The surface covered by this nanobody was rich in aromatic side chains, supplied by a tryptophan-bearing loop, neighbouring helices and the end of the target chain. The target was a peptidoglycan-binding protein from an unclassified Streptomyces.

Target sequence: MNARKRIALAATTAALGAGIAVGPAVSSFAASTQDATAHAVGVTQAPSSQDTWTCGYYSGHKTLKYGSRGNAVKEAQCLLKYHWKTPKGKRLSVDGKYGPGTTAAVREFQRRVNHNQHAHISVDGVVGPATWKWLRY

Starting nanobody: QVQLQESGGGLVQAGGSLRLSCAASGFTISDYTMGWYRQAPGKEREFVAAIYEEDVTTYADSVKGRFTISRDNAKNTVYLQMNSLKPEDTAVYYCAAGSRDIDFIGQYWGQGTQVTVSS

Predicted complex (target, then binder):
């Protein structure tokens, strides 16, 4: 029990140290800025690297949270209401106002994606890059 | 099995019209998001139009006012009416269906139909 915890902790520390020892960042500093790291980070757990569905309000990936307003909020609300089949999404208004209803609908979507698709995304009611990729699948 | 079969493509002069059809089998189109995409040689696939629940429709900016997506649930068929065609509309057009149920996720694509718009 304790030996496994120590080994796991040491392995985790070594992996973090080795990975963060700035070998890639130092040795390939100019080349790695060419998005090699971004590609590795950007594809984990997403259903596809290409977005399929849009409501036409917004095509970017800005972070949306409680209090956000505008076309990006309308995009998320529209996909939740008209594309995805979830109870809280269906009750949304596409009004561009990220309030308690939108937060709850996003959290519901994130929970369902994790449970049914094993996506391991945050269930925080915040639309980040990973949530955007699932919304547009 | 699930199939999407496009038809109605062809050669047309600029300013002309075409109507694409997408016949679906193996599922009911009213349960899915339906859409059209296109791909010109050497370019990435691009969104053209989608029809969502309650017949909410959306269009790429490049086709707004010229193209209309519609569906006939009784025939299990989706249409793309393309008016005022331009040479830049030349592409292979694909019908797409997306599950709206995260429990039974899936995307389905037709084989495509060629649209060629001559000057």
């Amino acid at each position: 029990m304790n030996a496994r915890k120590r080994i796991a902790l040491a392995a985790t520390t070594a992996a973090l140290g080795a990975g963060i020892a700035v070998g890639p960042a130092v040795s390939s500093f100019a080349a790695s800025t060419q998005d090699a790291t971004a590609h590795a980070v950007g594809v984990t757990q997403a259903p596809s690297s290409q977005d399929t569905w849009t409501c036409g309000y917004y095509s970017g990936h800005k972070t949306l949270k409680y209090g956000s307003r505008g076309n990006a909020v309308k995009e998320a609300q529209c996909l939740l209401k008209y594309h995805w089949k979830t109870p809280k999404g269906k009750r949304l208004s596409v009004d561009g106002k990220y309030g308690p209803g939108t937060t709850a609908a996003v959290r519901e979507f994130q929970r369902r994606v994790n449970h049914n698709q094993h996506a391991h995304i945050s269930v925080d009611g915040v639309v980040g890059p990973a949530t955007w990729k699932w919304l547009r699948y | 099995q699930v199939q999407l079969q496009e038809s109605g493509g062809g050669l047309v002069q600029a300013g002309g019209s075409l109507r694409l059809s997408c016949a679906a089998s193996g599922f009911t189109i009213s349960d899915y998001t339906m859409g059209w995409y296109r791909q010109a040689p050497g370019k990435e696939r691009e969104f053209v139009a989608a029809i969502y629940e309650e017949d909410v429709t959306t269009y790429a900016d490049s086709v707004k006012g010229r193209f209309t997506i519609s569906r006939d649930n009784a025939k299990n068929t989706v249409y793309l009416q393309m008016n005022s065609l331009k040479p830049e509309d030349t592409a292979v057009y694909y019908c797409a269906a997306g599950s709206r149920d995260i429990d039974f996720i899936g995307q389905y694509w037709g084989q495509g139909t060629q649209v060629t718009v001559s000057s």

Residues are numbered sequentially along each chain, not by an antibody scheme. At the start, the binder's framework, CDR1 and CDR2 covered target loop residues T52 to C55 and helix residues Y82 and H83. CDR3 reached across target W84 towards R112, Q117, W134 and Y137. Every structure and binding effect described here was computed, not measured. Each mutant was made from, and compared with, the best design so far, called the reference.

## Mutant 1: Y52→F/I105→M

Y52→F in CDR2 and I105→M in CDR3 were together predicted to be beneficial. Without its hydroxyl, binder residue 52 lost a hydrogen bond to the target T54 backbone, but it now lay against target T54 and C55 as well as Y82 and H83. Methionine kept isoleucine's target partners: W84, Q117, W134 and Y137. Better nonpolar packing may explain the gain, though neither substitution was isolated. This mutant became the reference.

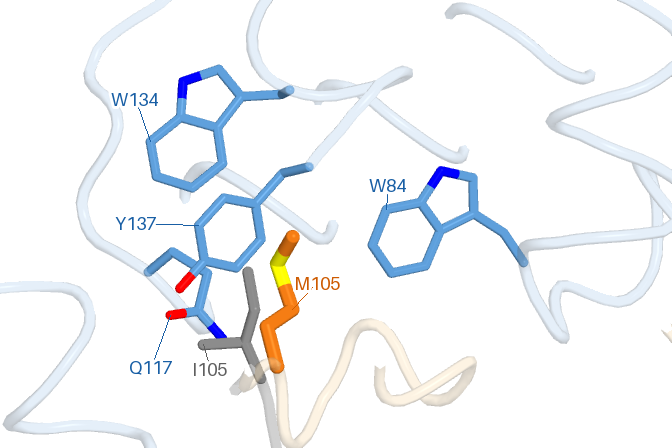
I105→M, with the old side chain in gray, the new one in orange and target W84, Q117, W134 and Y137 in blue. The close-ups each come from a single predicted structure, whose polar contacts are dashed; the description keeps to bonds found in a majority of the models.

## Mutant 2: G98→H/G106→D

Replacing two CDR3 glycines made the design far less likely to bind, by the model. Histidine gained packing with target W53, H83 and W84 and a hydrogen bond to the Y137 backbone, while aspartate found no lasting partner. The binder shifted, losing hydrogen bonds to target K85 and T52. An unpaired charge or lost glycine flexibility may have outweighed the new contacts.

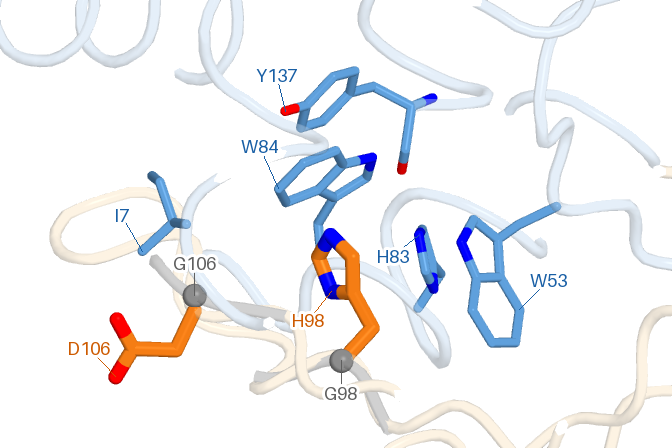
G98→H/G106→D with target W53, H83, W84 and Y137.

## Mutant 3: G35→V/S99→L

This CDR1 and CDR3 pair was predicted to be strongly deleterious. The glycine had only grazed target W53, and the serine target H83 and W84. The mutant could not be placed reliably, so crowding by the larger side chains remained a conjecture.

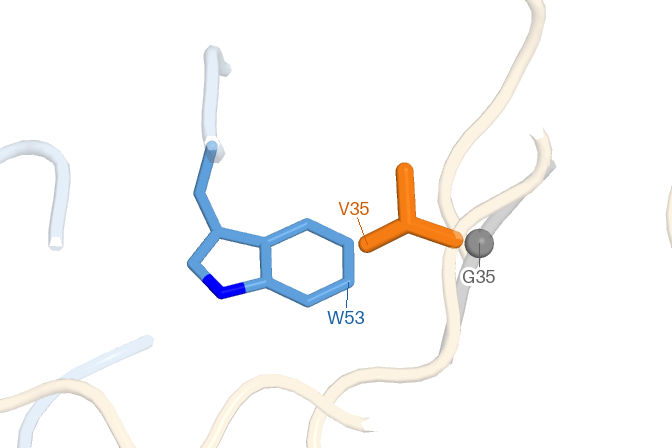
G35→V with target W53.

## Mutant 4: G98→P/M105→I

By the model, these CDR3 substitutions made binding much less likely. No trustworthy complex emerged. Isoleucine at 105 had fitted in the starting design, so suspicion fell on proline, which may have distorted the binder's loop beside target W53 and H83.

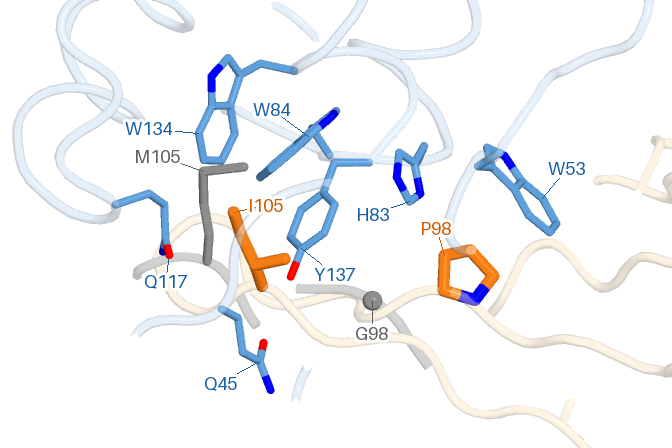
G98→P/M105→I with target W53, H83, W84, Q117, W134 and Y137.

## Mutant 5: S99→M/I102→V

A large deleterious effect was predicted for this CDR3 pair. Methionine only brushed target H83. Valine retained isoleucine's packing with target W84, F109, R112 and V113 and its backbone hydrogen bond to Q117. The binder moved, but the contacts did not explain so large a loss.

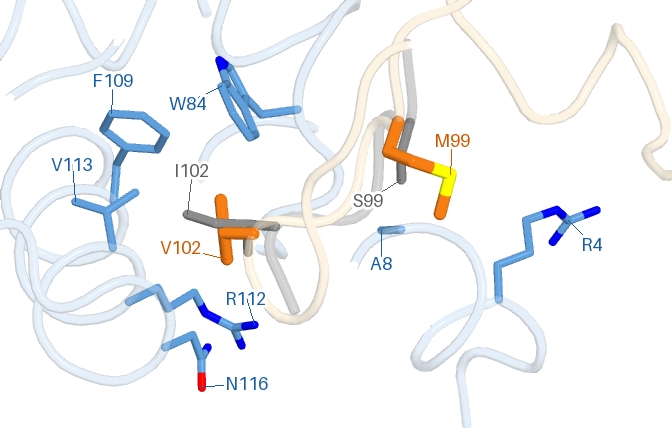
S99→M/I102→V with target W84, F109, R112 and V113.

## Mutant 6: F52→I/S99→D

The model rated this mutant far less likely to bind. Its position on the target was uncertain. Isoleucine removed a ring that had rested against target T54, C55, Y82 and H83, and aspartate brought charge near target H83 and W84. Either could have been responsible.

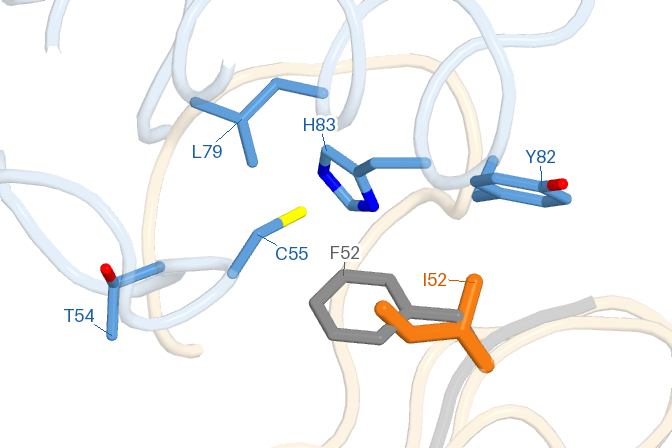
F52→I with target T54, C55, Y82 and H83.

## Mutant 7: R100→L/I102→P

These two CDR3 substitutions were predicted to be deleterious. In a shifted complex, leucine still touched target H83 and K85 but lacked arginine's backbone hydrogen bond with K85. Proline kept much of isoleucine's packing, exchanging target V113 for T86, but lost the bond to target Q117. The loop's backbone may have fitted less well.

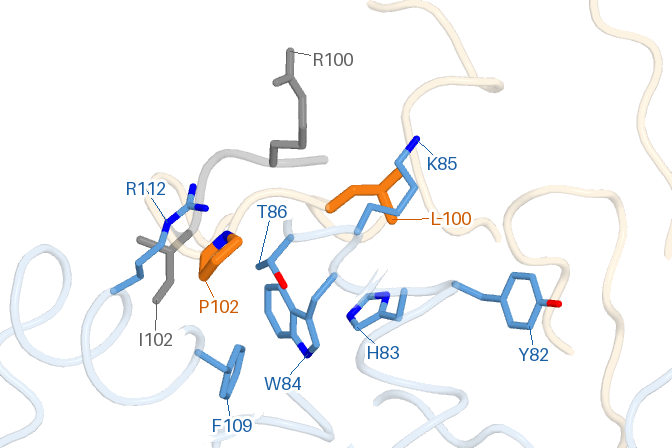
R100→L/I102→P with target H83, W84, K85, T86, F109 and R112.

## Mutant 8: A96→W/R100→P

Binding became much less likely, by the model, with this CDR3 pair. Tryptophan, for all its bulk, met only target W53, as alanine had. Proline, which has no amide hydrogen, lost the backbone bond with target K85 and the contact with H83. The binder shifted and its T33 stopped packing against target H83, possibly through crowding or loop strain.

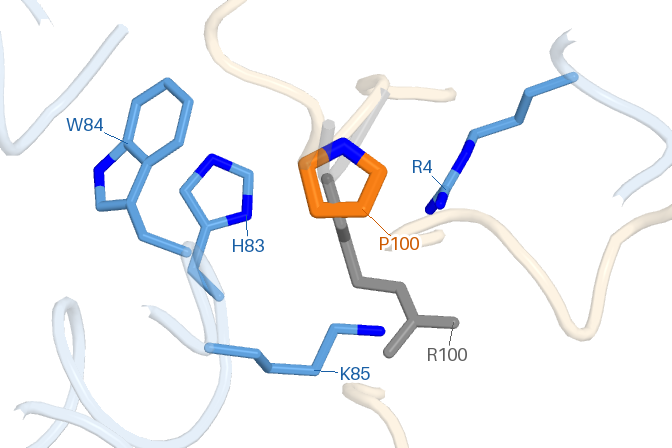
R100→P with target R4, H83, W84 and K85.

## Mutant 9: F52→M/T58→L

This double substitution in CDR2 was predicted to be severely deleterious. There was no dependable structure to inspect. Methionine removed an aromatic ring, and leucine lacked the hydroxyl with which threonine had bonded to the target C55 backbone.

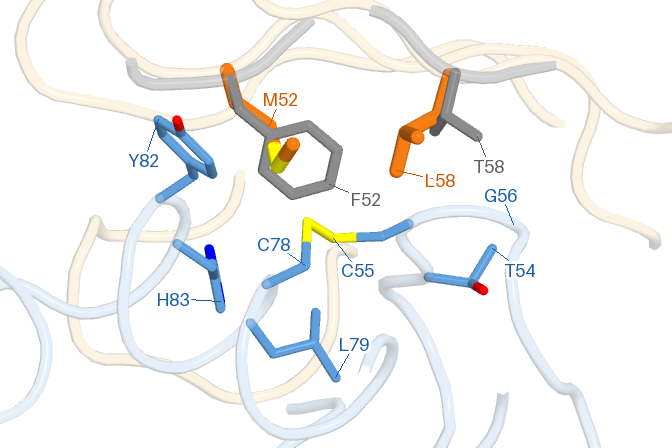
F52→M/T58→L with target T54, C55, Y82 and H83.

## Mutant 10: F52→M

Alone, F52→M was predicted to be neutral, and the reference was retained. Methionine stayed against target C55 and Y82 but lost T54 and H83 as the binder shifted. A flexible nonpolar chain could apparently stand in for the ring. That implicated T58→L, alone or in combination, in the previous result.

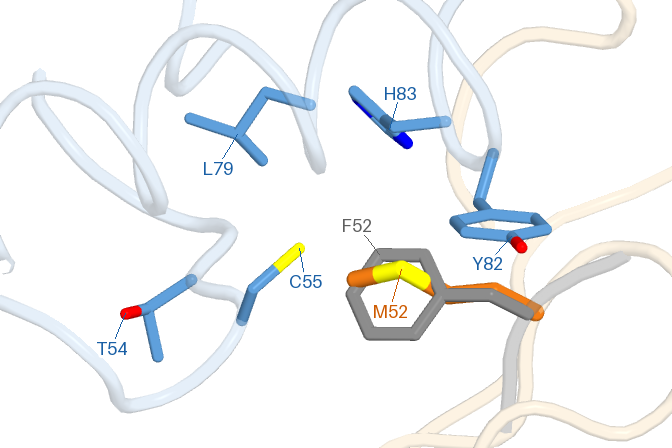
F52→M with target T54, C55, Y82 and H83.

## Mutant 11: R100→S

With R100→S, the nanobody was far less likely to bind, by the model. No reliable arrangement of the two chains was found. Arginine had lain along target H83 and K85. Serine offers the same backbone groups, so the long side chain itself probably helped to seat CDR3.

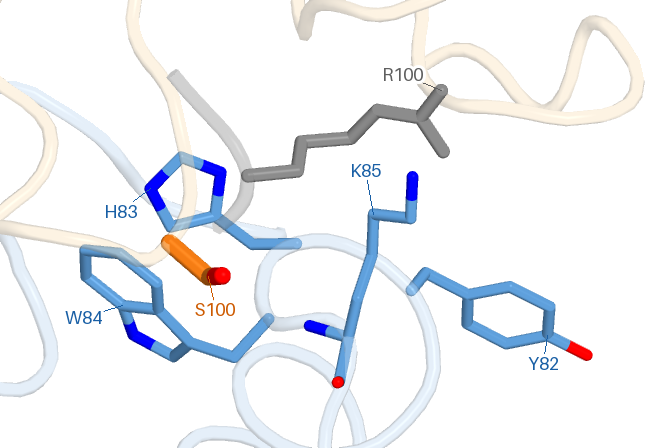
R100→S with target Y82, H83, W84 and K85.

## Mutant 12: E53→K

This charge reversal in CDR2 was predicted to be strongly deleterious. Glutamate had lightly touched target Y82 and K85, whereas lysine lay against K85, bringing like charges together. Repulsion may have driven the accompanying shift, which separated binder F52 from target T54 and binder I102 from target V113.

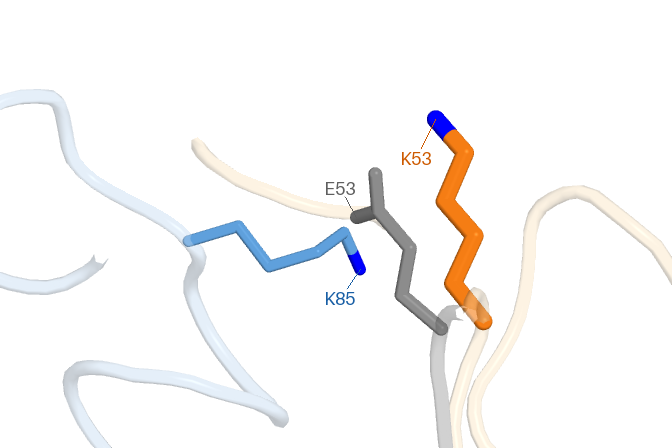
E53→K with target K85.

## Mutant 13: T58→H/F104→W

Enlarging these CDR2 and CDR3 residues made binding far less likely, by the model. The complex could not be modelled with confidence. Phenylalanine had scarcely reached target Q117, while threonine had bonded to the target C55 backbone. Like leucine, histidine may have been too bulky at 58, although the tryptophan could also have contributed.

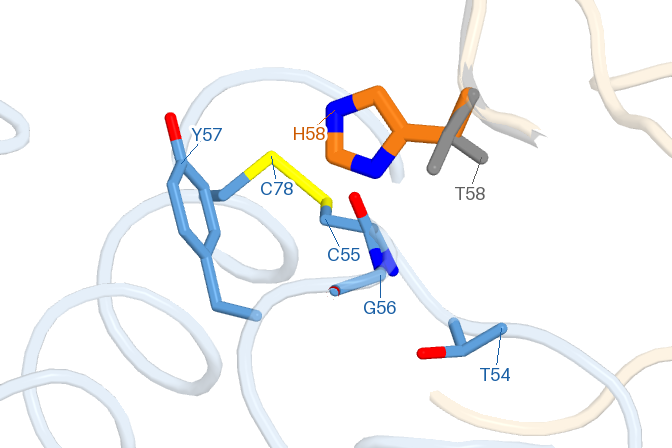
T58→H with target T54, C55 and G56.

## Mutant 14: T58→S/D101→S

The two serines were predicted to be beneficial. Binder S58 stayed against target C55 but moved its hydrogen bond to the T54 backbone, consistent with a small hydroxyl suiting this loop. Binder residue 101 still only grazed target W84. As the complex shifted, binder E53 gained a salt bridge with target K85, while binder R100 and I102 lost backbone hydrogen bonds. Neither substitution could be credited alone, and both entered the reference.

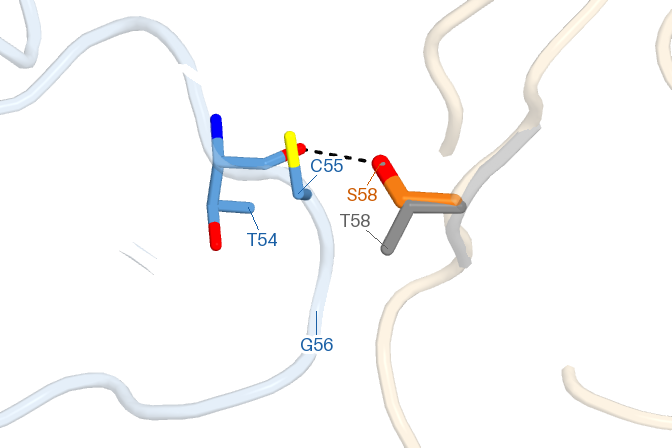
T58→S with target T54, C55 and G56.

## Mutant 15: G98→R

G98→R made the design more likely to bind, by the model, and was kept. Where glycine had hardly met target W53, arginine rested against W53, H83 and Y137 and hydrogen-bonded to the Y137 backbone. Its long chain and flat cationic tip plausibly suited these rings. The binder shifted, and its R45 gained a salt bridge with target D51. Histidine had made a similar hydrogen bond in mutant 2, alongside G106→D, so that bond did not guarantee a gain.

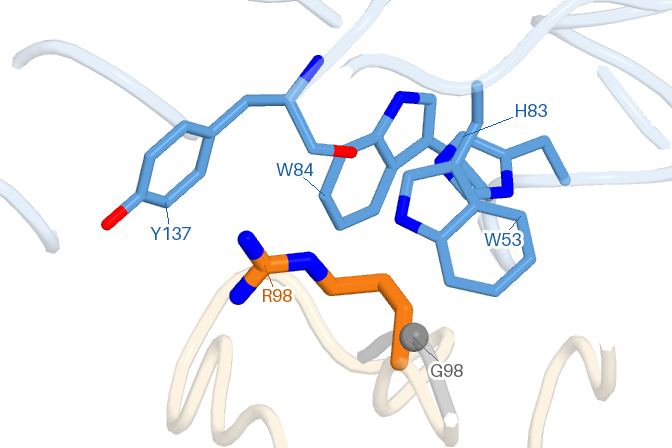
G98→R with target W53, H83, W84 and Y137.

## What the predictions favored

Mutant 15 was the best design overall, carrying Y52→F/T58→S/G98→R/D101→S/I105→M. By the model, it was far more likely to bind than the starting nanobody, and its interface was confidently predicted.

Final nanobody: QVQLQESGGGLVQAGGSLRLSCAASGFTISDYTMGWYRQAPGKEREFVAAIFEEDVTSYADSVKGRFTISRDNAKNTVYLQMNSLKPEDTAVYYCAARSRSIDFMGQYWGQGTQVTVSS

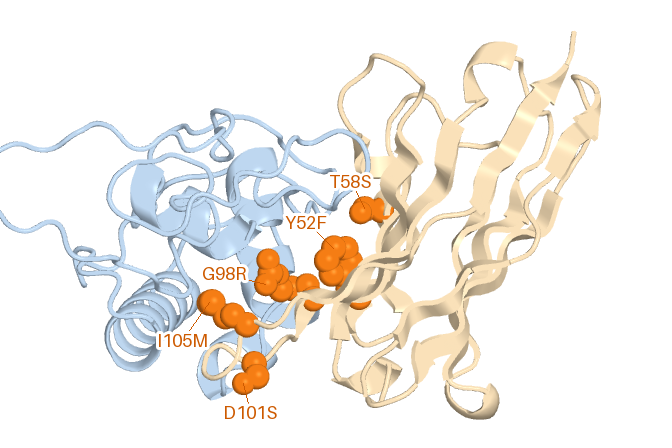
The final complex, with the target in pale blue, the binder in pale orange and side chains that differ from the start as orange spheres.

The predictions favored nonpolar side chains over the target's aromatic patches: binder F52, or methionine, beside target C55 and Y82; binder I102 against target W84, F109 and V113; and binder M105 among target W84, W134 and Y137. They also favored arginines at binder positions 98 and 100, spanning target W53, H83, K85 and Y137. A small hydroxyl at binder 58 suited the target's loop backbone, and glutamate at binder 53 was preferred near target K85.

The clearest things to avoid were lysine at binder 53 and serine at binder 100. Bulk at 58, prolines in CDR3 and replacements of binder S99 were also disfavored, though each was seen only alongside a second substitution.